# Mutations at a Nanobody Interface with the Bacterial Nitrogen Regulatory Protein

The target was the nitrogen regulatory protein from bacteria; the sequence used may be only one domain of it. The binder was a nanobody, and residues are numbered sequentially along each chain as shown.

Target sequence: MVELAELLSPRRIALDLRPGSRRQLFREIAALVAPDIGVDVERIVDALLEREKLGTTAIGGGIAIPHAKLPELDRMVGAFARLAEPVDFEALDGKPVDLVFVLLAPENASAEHLKALARLARLLRDPALCERLRREQDIKRLHAALTGRAKSQAA

Starting nanobody sequence: QVQLQESGGGLVQAGGSLRLSCAASGSTSDLLVMGWYRQAPGKEREFVAGIDTNGKTYYADSVKGRFTISRDNDTVYLQMNSLKPEDTAVYYCAASVLPSVRDPDYYEYWGQGTQVTVSS

Computed backbone of the complex, before any changes:
């Protein structure tokens, strides 16, 4: 079982972004991740957009979990963004997205990738957690709320 | 967790019909997609049909117009008409908490499978 704290560093959390589009959002998030994994920003953006072509990664309630596999990775890596201006993700419930957790995984870790995505989806459907994520102004406290809540809700 | 139980498979003549059922039990409230996959001997598991929480349906090109997926609460059905010998396979019910319909790598839960055999 992969701990969420192993996937997410406070340096890969961004608050109150105004990207205007999914492409710009992914570029901003990729810029946070690229230094930690040594993969070009545009390569990360392209992988995320290619996955979006297969169908929305929004799970409803203003939340999306964009994800992609990158053969360069030897571990999963996450990033979190809160958006001051919500972005359209073609969600099933029609709501634009303001909470985004991006997950990147190695090509050969399909089972771990699926388990992490499913856990994130269940965690981020908790309304109390999401309310806190939307109002929190301190990145370290936000990181602790997200990673501490994930630990207590592991199935 | 979620458990999936398929039923309704069997032997049928080409041109015939079968109706598969999949009952989901357990923690089903978080499921966003349910669907059907099939696997013929020596082949990879392939997408057949899916249905999301809005009731939108998805079909592989090879079955479109012949198969109909539907949902009644936690039970999903696959009505298979105009069956062909190439439809012979083990059919698996699958379910996901993710909105990915067509990629088997993103389905967390799978049934045991039910055999469908179409004779020529």

All structures and binding effects described here were computed, not measured, and would need to be confirmed by experiment.

## CDR3 opposite His67 and Lys69

The first mutant combined D105G and Y106F, two neighbouring mutations in CDR3. Its modelled interaction was far weaker than that of the starting design, which remained the baseline. There, the binder's Asp105 formed a salt bridge with the target's Lys69, while Tyr106 lay against His67, His113 and Leu117. In the mutant, neither new residue could be placed reliably. Glycine has no side chain to carry a charge to Lys69, which may have contributed, but the two mutations cannot be judged separately.

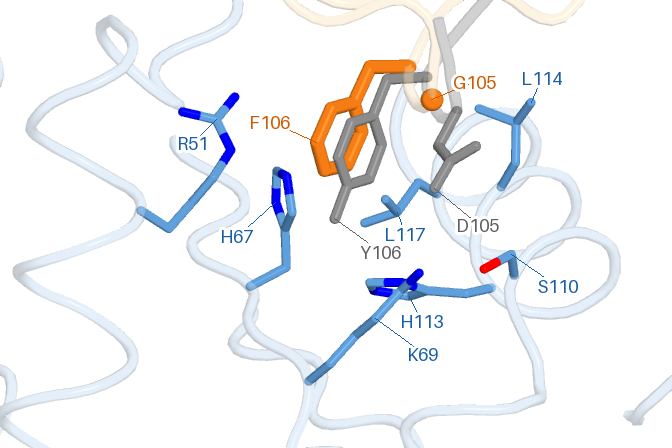
Close-up of D105G and Y106F, with the old side chains in gray, the new ones in orange and target residues including His67, Lys69 and Leu117 in blue. Throughout, dashed lines are the polar contacts of just the one model drawn; the text follows the consensus of the predictions, so the two can differ.

The next mutant carried Y106S alone. Computed binding stayed level with the starting design, so the baseline did not change. Tyr106 had supplied contacts with His67, His113 and Leu117; Ser106 made only a slight contact with Leu114. Elsewhere in CDR3, the binder's Ser100 gained a hydrogen bond to Arg51 of the target. That new polar contact may have offset the loss of the aromatic ring.

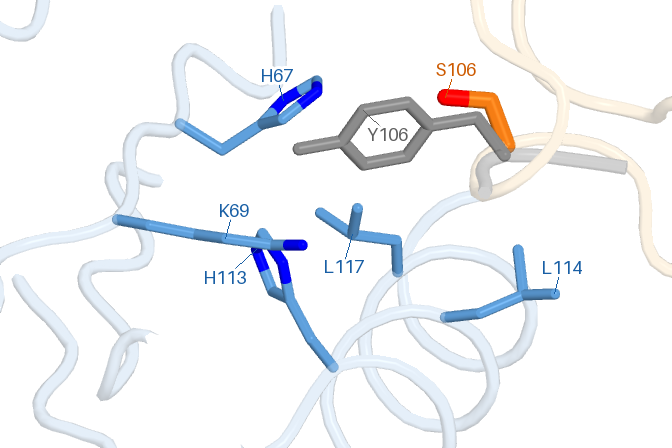
Close-up of Y106S, drawn with target residues His67, Lys69, His113, Leu114 and Leu117.

D105E was then tested on its own. Computed binding went up by a large margin, and this mutant became the baseline. Glu105 kept the salt bridge that Asp105 had made with Lys69, so that contact does not by itself account for the gain. What changed was next door, where Tyr106 now formed hydrogen bonds with the target's Arg51 and His67. The longer acidic side chain may have suited a placement of CDR3 that allowed them.

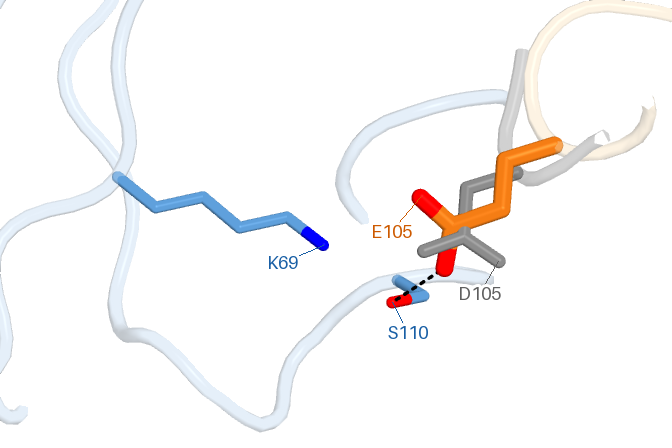
Close-up of D105E, drawn with target residues Lys69 and Ser110.

L98F and Y106E were introduced together into this new baseline. The modelled interaction got weaker, and the baseline was kept. Leu98 had rested against Leu117; Phe98 reached more of the target, touching Thr57, Ile59, Ile65, His67 and Leu117. Glu106 replaced tyrosine's hydrogen bond to Arg51 with a salt bridge and retained the one to His67. Pro99 also gained contact with Leu92, and Glu108 with Leu114. Against this, Val97 lost its contact with Ala118, and Glu108 and Tyr109 lost their polar contacts with Arg122. The bulkier Phe98 may have disturbed these neighbours, although the pair leaves the cause open.

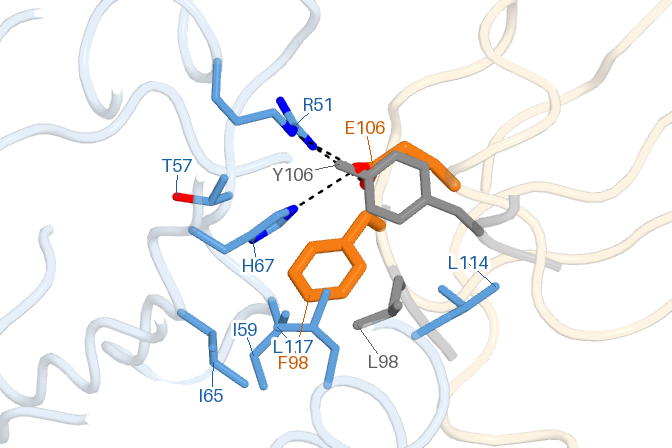
Close-up of L98F and Y106E, drawn with target residues including Arg51, Ile59, His67 and Leu117.

## CDR1 and the loop around Ile59

The following mutant paired L32E in CDR1 with P99V in CDR3. It was computed to be strongly unfavorable relative to the baseline, which stood. In the baseline, Leu32 touched the target's Ile59 and Arg125, and Pro99 sat against Thr56 and Thr57. The model gave no dependable position for either replacement. A charged glutamate is a poor partner for nonpolar Ile59, which may be part of the reason, but P99V was not tested apart from it.

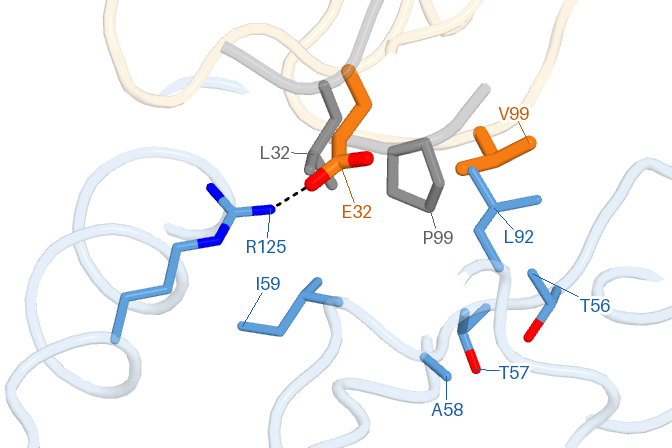
Close-up of L32E and P99V, drawn with target residues including Thr56, Thr57, Ile59 and Arg125.

Two CDR1 mutations, D30E and L32N, came next. Computed binding went down sharply, leaving the baseline in place. Asp30 had been in contact with Arg125, and Leu32 with Ile59 and Arg125. Neither Glu30 nor Asn32 settled into a trustworthy pose. D30E preserved the negative charge, whereas L32N put a polar group where a nonpolar one had met Ile59; the latter is the more obvious mismatch, though the pair does not prove it.

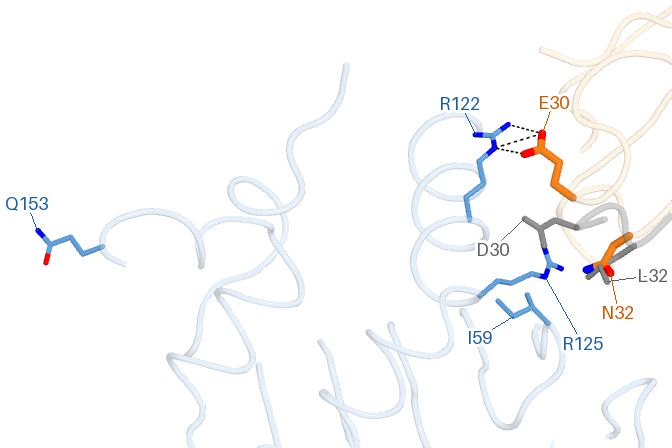
Close-up of D30E and L32N, drawn with target residues Ile59, Arg122, Arg125 and Gln153.

## CDR3 from Leu98 to Glu108

Y106A, a single mutation, made the modelled interaction much weaker, and the baseline was retained. Tyr106 had hydrogen-bonded to Arg51 and His67 and lain against His67 and Leu117. Ala106 kept none of this, making only a marginal contact with Leu114. Ser100 did gain a hydrogen bond to Arg51, but this evidently did not make up the predicted loss. Alanine's side chain is small and cannot form hydrogen bonds, a likely reason for the decline.

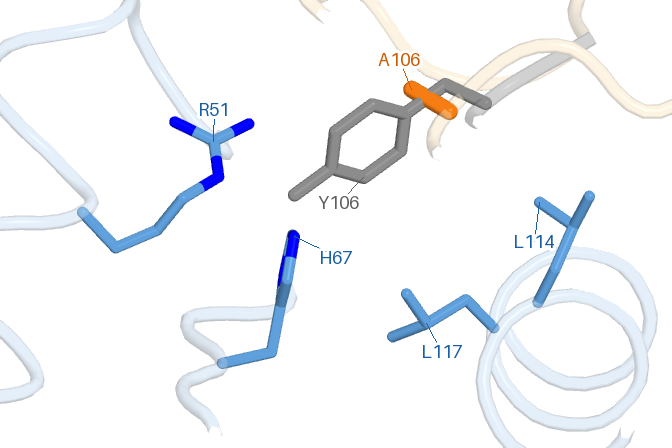
Close-up of Y106A, drawn with target residues Arg51, His67, Leu114 and Leu117.

The mutant with L98N and E108M was also computed to be far less favorable than the baseline, which carried forward. Leu98 had provided nonpolar contact with Leu117, and Glu108 a salt bridge with Arg122. Neither substitute had a well-defined placement. The mutations reversed the chemistry at both positions, polar for nonpolar and uncharged for charged, which may explain the drop without showing which mattered more.

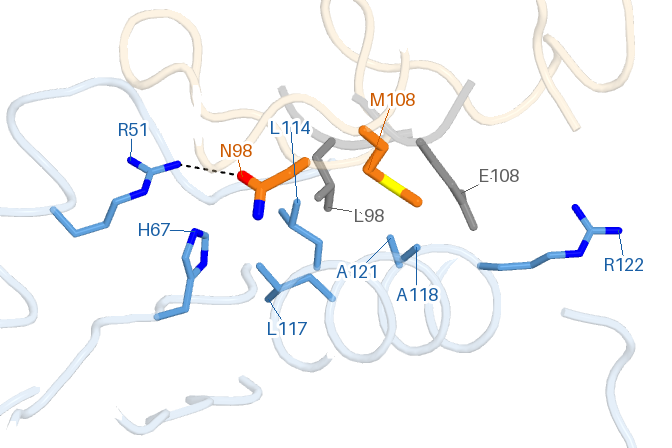
Close-up of L98N and E108M, drawn with target residues including Leu114, Leu117, Ala118 and Arg122.

D30P in CDR1 was combined with Y106F in CDR3. A large fall in computed binding followed, and the baseline stayed. Asp30 had touched Arg125, while Tyr106 had held its hydrogen bonds to Arg51 and His67 and its contacts with His67 and Leu117. The positions of both new residues were too uncertain to interpret. Phenylalanine keeps the aromatic ring but lacks the hydroxyl group needed for side-chain hydrogen bonding, a plausible contribution to a result shared with D30P.

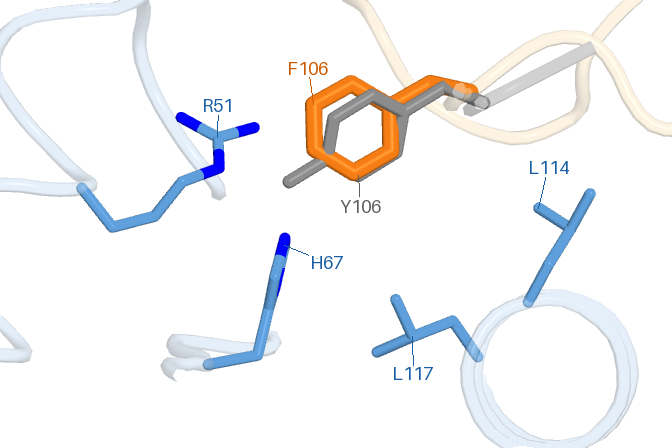
Close-up of Y106F, drawn with target residues Arg51, His67, Leu114 and Leu117.

E108D tested a shorter acid at position 108 by itself. The modelled interaction got far weaker, so the baseline was unchanged. Glu108 had formed a salt bridge with Arg122 on a target helix; no reliable pose was found for Asp108. Because the charge was conserved, the shorter reach of aspartate is the likelier problem.

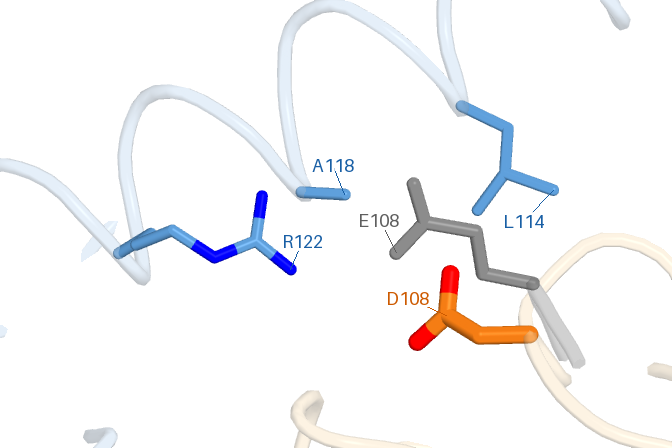
Close-up of E108D, drawn with target residues Leu114, Ala118 and Arg122.

L98D was likewise made alone. It was computed to be highly unfavorable, and the baseline remained. Leu98 had rested against Leu117, but the model could not fix Asp98 with any confidence. Placing a negative charge beside a nonpolar leucine probably cost favorable contact.

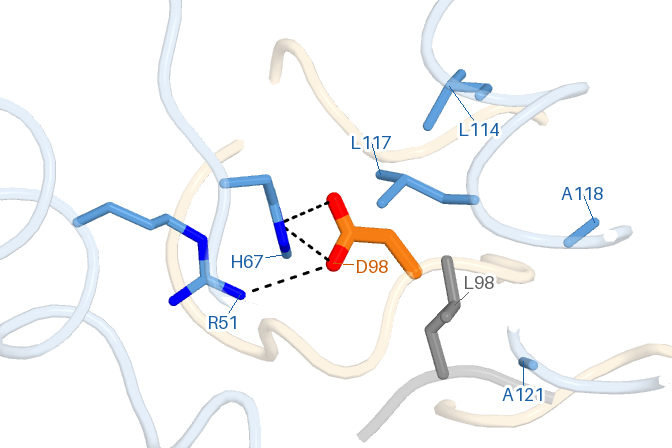
Close-up of L98D, drawn with target residues including His67, Leu114, Leu117 and Ala118.

## Contacts with Arg51, Ala118 and Leu92

D30S and Y106L were combined in the next mutant. Computed binding went down by a wide margin, and the baseline was kept. Ser30 only grazed Arg125, which Asp30 had contacted more firmly. Leu106 made weak contacts with Arg51, His67, Leu114 and Leu117 in place of tyrosine's hydrogen bonds and closer packing. Leucine's side chain cannot hydrogen-bond to Arg51 or His67, which may have mattered, but D30S shares the outcome.

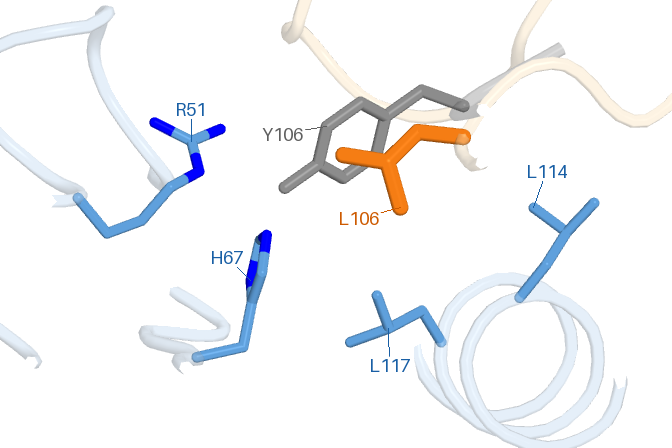
Close-up of Y106L, drawn with target residues Arg51, His67, Leu114 and Leu117.

V97F enlarged a nonpolar CDR3 side chain. The modelled interaction became weaker, and the baseline held. Val97 had fitted against Ala118; Phe97 was spread thinly over Ile59, Ala118, Ala121 and Arg125. The hydrogen bonds from Tyr106 to Arg51 and His67, and from Tyr109 to Arg122, were lost. The extra bulk may have pushed CDR3 out of the placement that supported them.

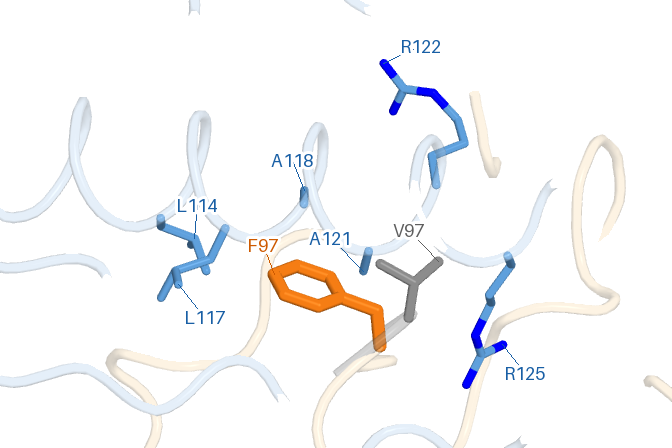
Close-up of V97F, drawn with target residues including Leu117, Ala118, Ala121 and Arg125.

With Y106N as the only mutation, computed binding declined, and the baseline did not change. Asn106 preserved the hydrogen bond to His67 but not the one to Arg51, nor the contacts with His67 and Leu117 that tyrosine had made. The binder's Asp103 newly formed a salt bridge with Arg51 and touched Leu54, and Pro99 reached Ile59, while Asn54 in CDR2 lost its contact with Leu92. Asparagine is smaller and has no aromatic ring, so the gains nearby may not have covered the missing contact.

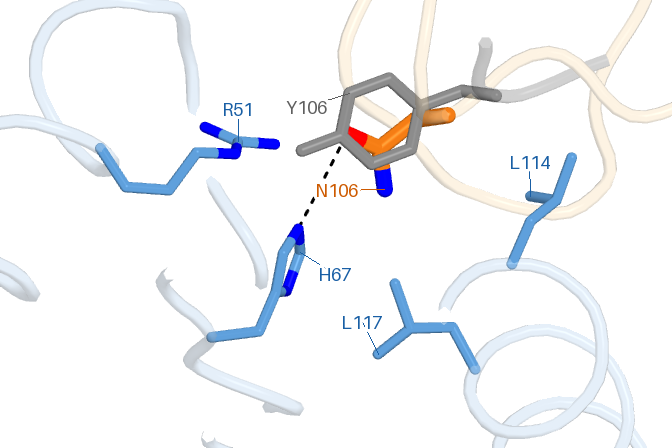
Close-up of Y106N, drawn with target residues Arg51, His67, Leu114 and Leu117.

P99Y and E108P were then made together. Computed binding was about equal to that of the baseline, which was retained. Pro99 had lain against Thr56 and Thr57; Tyr99 contacted Gly55, Thr56 and Leu92, and its backbone hydrogen-bonded to Arg51. Pro108 exchanged glutamate's salt bridge with Arg122 for nonpolar contacts with Leu114 and Ala118. Leu32 gained contact with Leu92 and Glu105 with Ser110, whereas Asn54 lost Leu92 and Tyr106 lost its hydrogen bonds to Arg51 and His67. Gains and losses may have roughly balanced.

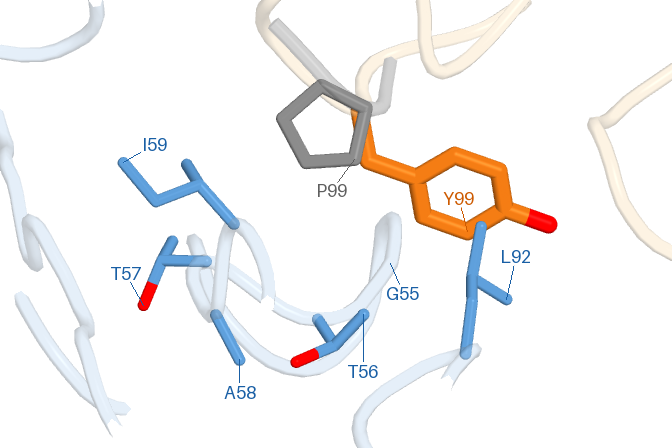
Close-up of P99Y, drawn with target residues including Gly55, Thr56, Thr57 and Leu92.

Another pair joined D103I to Y106E. The modelled interaction got stronger, and this mutant became the new baseline. Asp103 had made no steady contact with the target, but Ile103 lay against Arg51 and Leu54. Glu106 replaced tyrosine's hydrogen bond to Arg51 with a salt bridge, and kept both the hydrogen bond and the packing at His67. The mutant lost the contact between Asn54 and Leu92 and the salt bridge between Glu105 and Lys69. An acid facing Arg51, with a nonpolar neighbour near Leu54, offers a plausible explanation, but the credit cannot be divided.

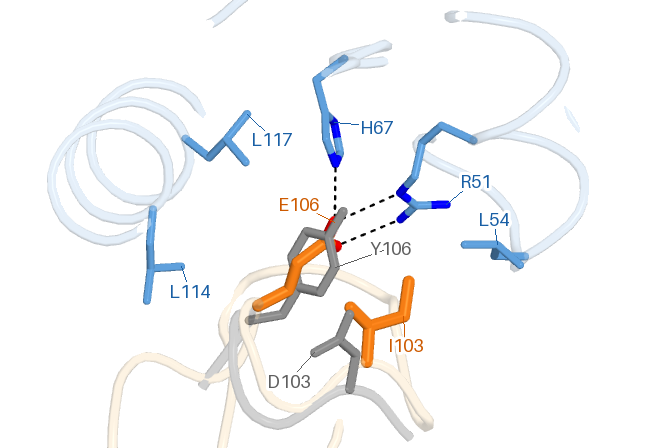
Close-up of D103I and Y106E, drawn with target residues Arg51, Leu54, His67, Leu114 and Leu117.

D30I was made in this updated baseline. Computed binding went down, so the baseline was kept. Asp30 had only brushed Arg122 and Arg125; Ile30 settled more firmly against Arg122. The closer contact did not bring a predicted gain, perhaps because the mutation removed a negative charge near two arginines.

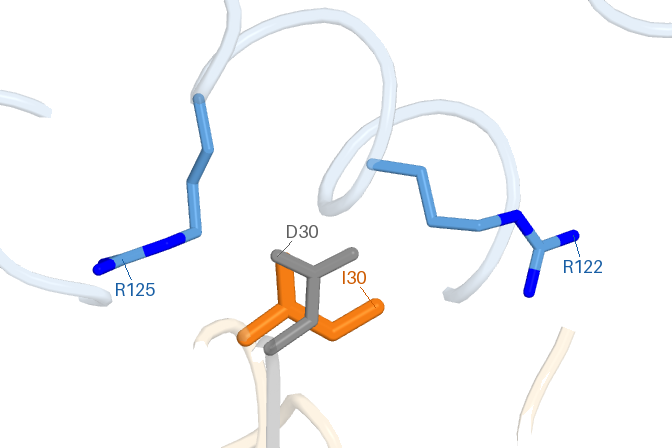
Close-up of D30I, drawn with target residues Arg122 and Arg125.

## The best design and its whole interface

The best design overall carried D103I, D105E and Y106E, and its computed binding was far stronger than that of the starting nanobody.

Final nanobody sequence: QVQLQESGGGLVQAGGSLRLSCAASGSTSDLLVMGWYRQAPGKEREFVAGIDTNGKTYYADSVKGRFTISRDNDTVYLQMNSLKPEDTAVYYCAASVLPSVRIPEEYEYWGQGTQVTVSS

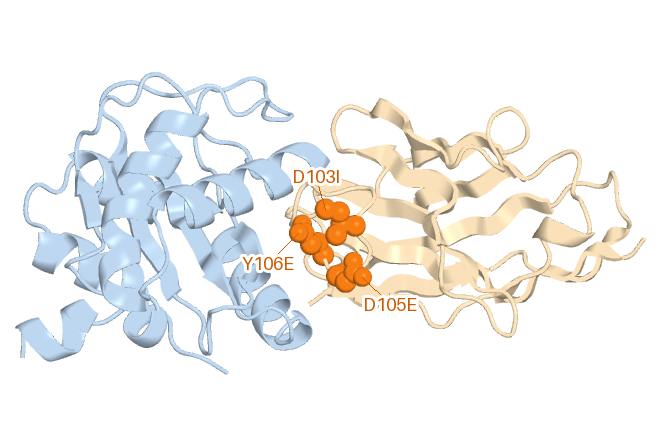
The whole final complex, with the target in pale blue, the binder in pale orange and the side chains that differ from the start as orange spheres.

## What this target wants from a binder

The predictions favor a CDR3 that meets Arg51 and His67 with polar chemistry while keeping nonpolar contact with the neighbouring helices. Position 106 needs a side chain that can engage both residues. Glutamate did so in the best design, though its benefit was seen only alongside D103I, and tyrosine served well before it. Alanine and asparagine were weaker when tested alone; phenylalanine and leucine also fared poorly, but always in company. Serine merely matched the starting design. At position 103, isoleucine is favored next to Arg51 and Leu54, with the same shared credit.

Glutamate at 105 was predicted to be much better than aspartate, yet its salt bridge with Lys69 was absent from the final model, so that contact should not be treated as essential. Position 98 favors leucine against Leu117, and a charge there is best avoided. Position 97 favors the modest size of valine beside Ala118 over the bulk of phenylalanine.

At 108, glutamate suits Arg122, and shortening it to aspartate was strongly unfavorable in the model. Proline was tolerated there only together with P99Y, so the salt bridge may be replaceable. Proline at 99 fits Thr56 and Thr57, but tyrosine remains possible.

In CDR1, leucine at 32 suits Ile59, and polar or charged replacements look risky, although none was tested alone. Aspartate at 30 is preferred to isoleucine near Arg122 and Arg125; the other replacements there were never isolated. In CDR2, Asp52 and Asn54 meet Leu92, with Asn54 hydrogen-bonding to its backbone. Neither was varied, so the predictions favor keeping them without showing what could take their place.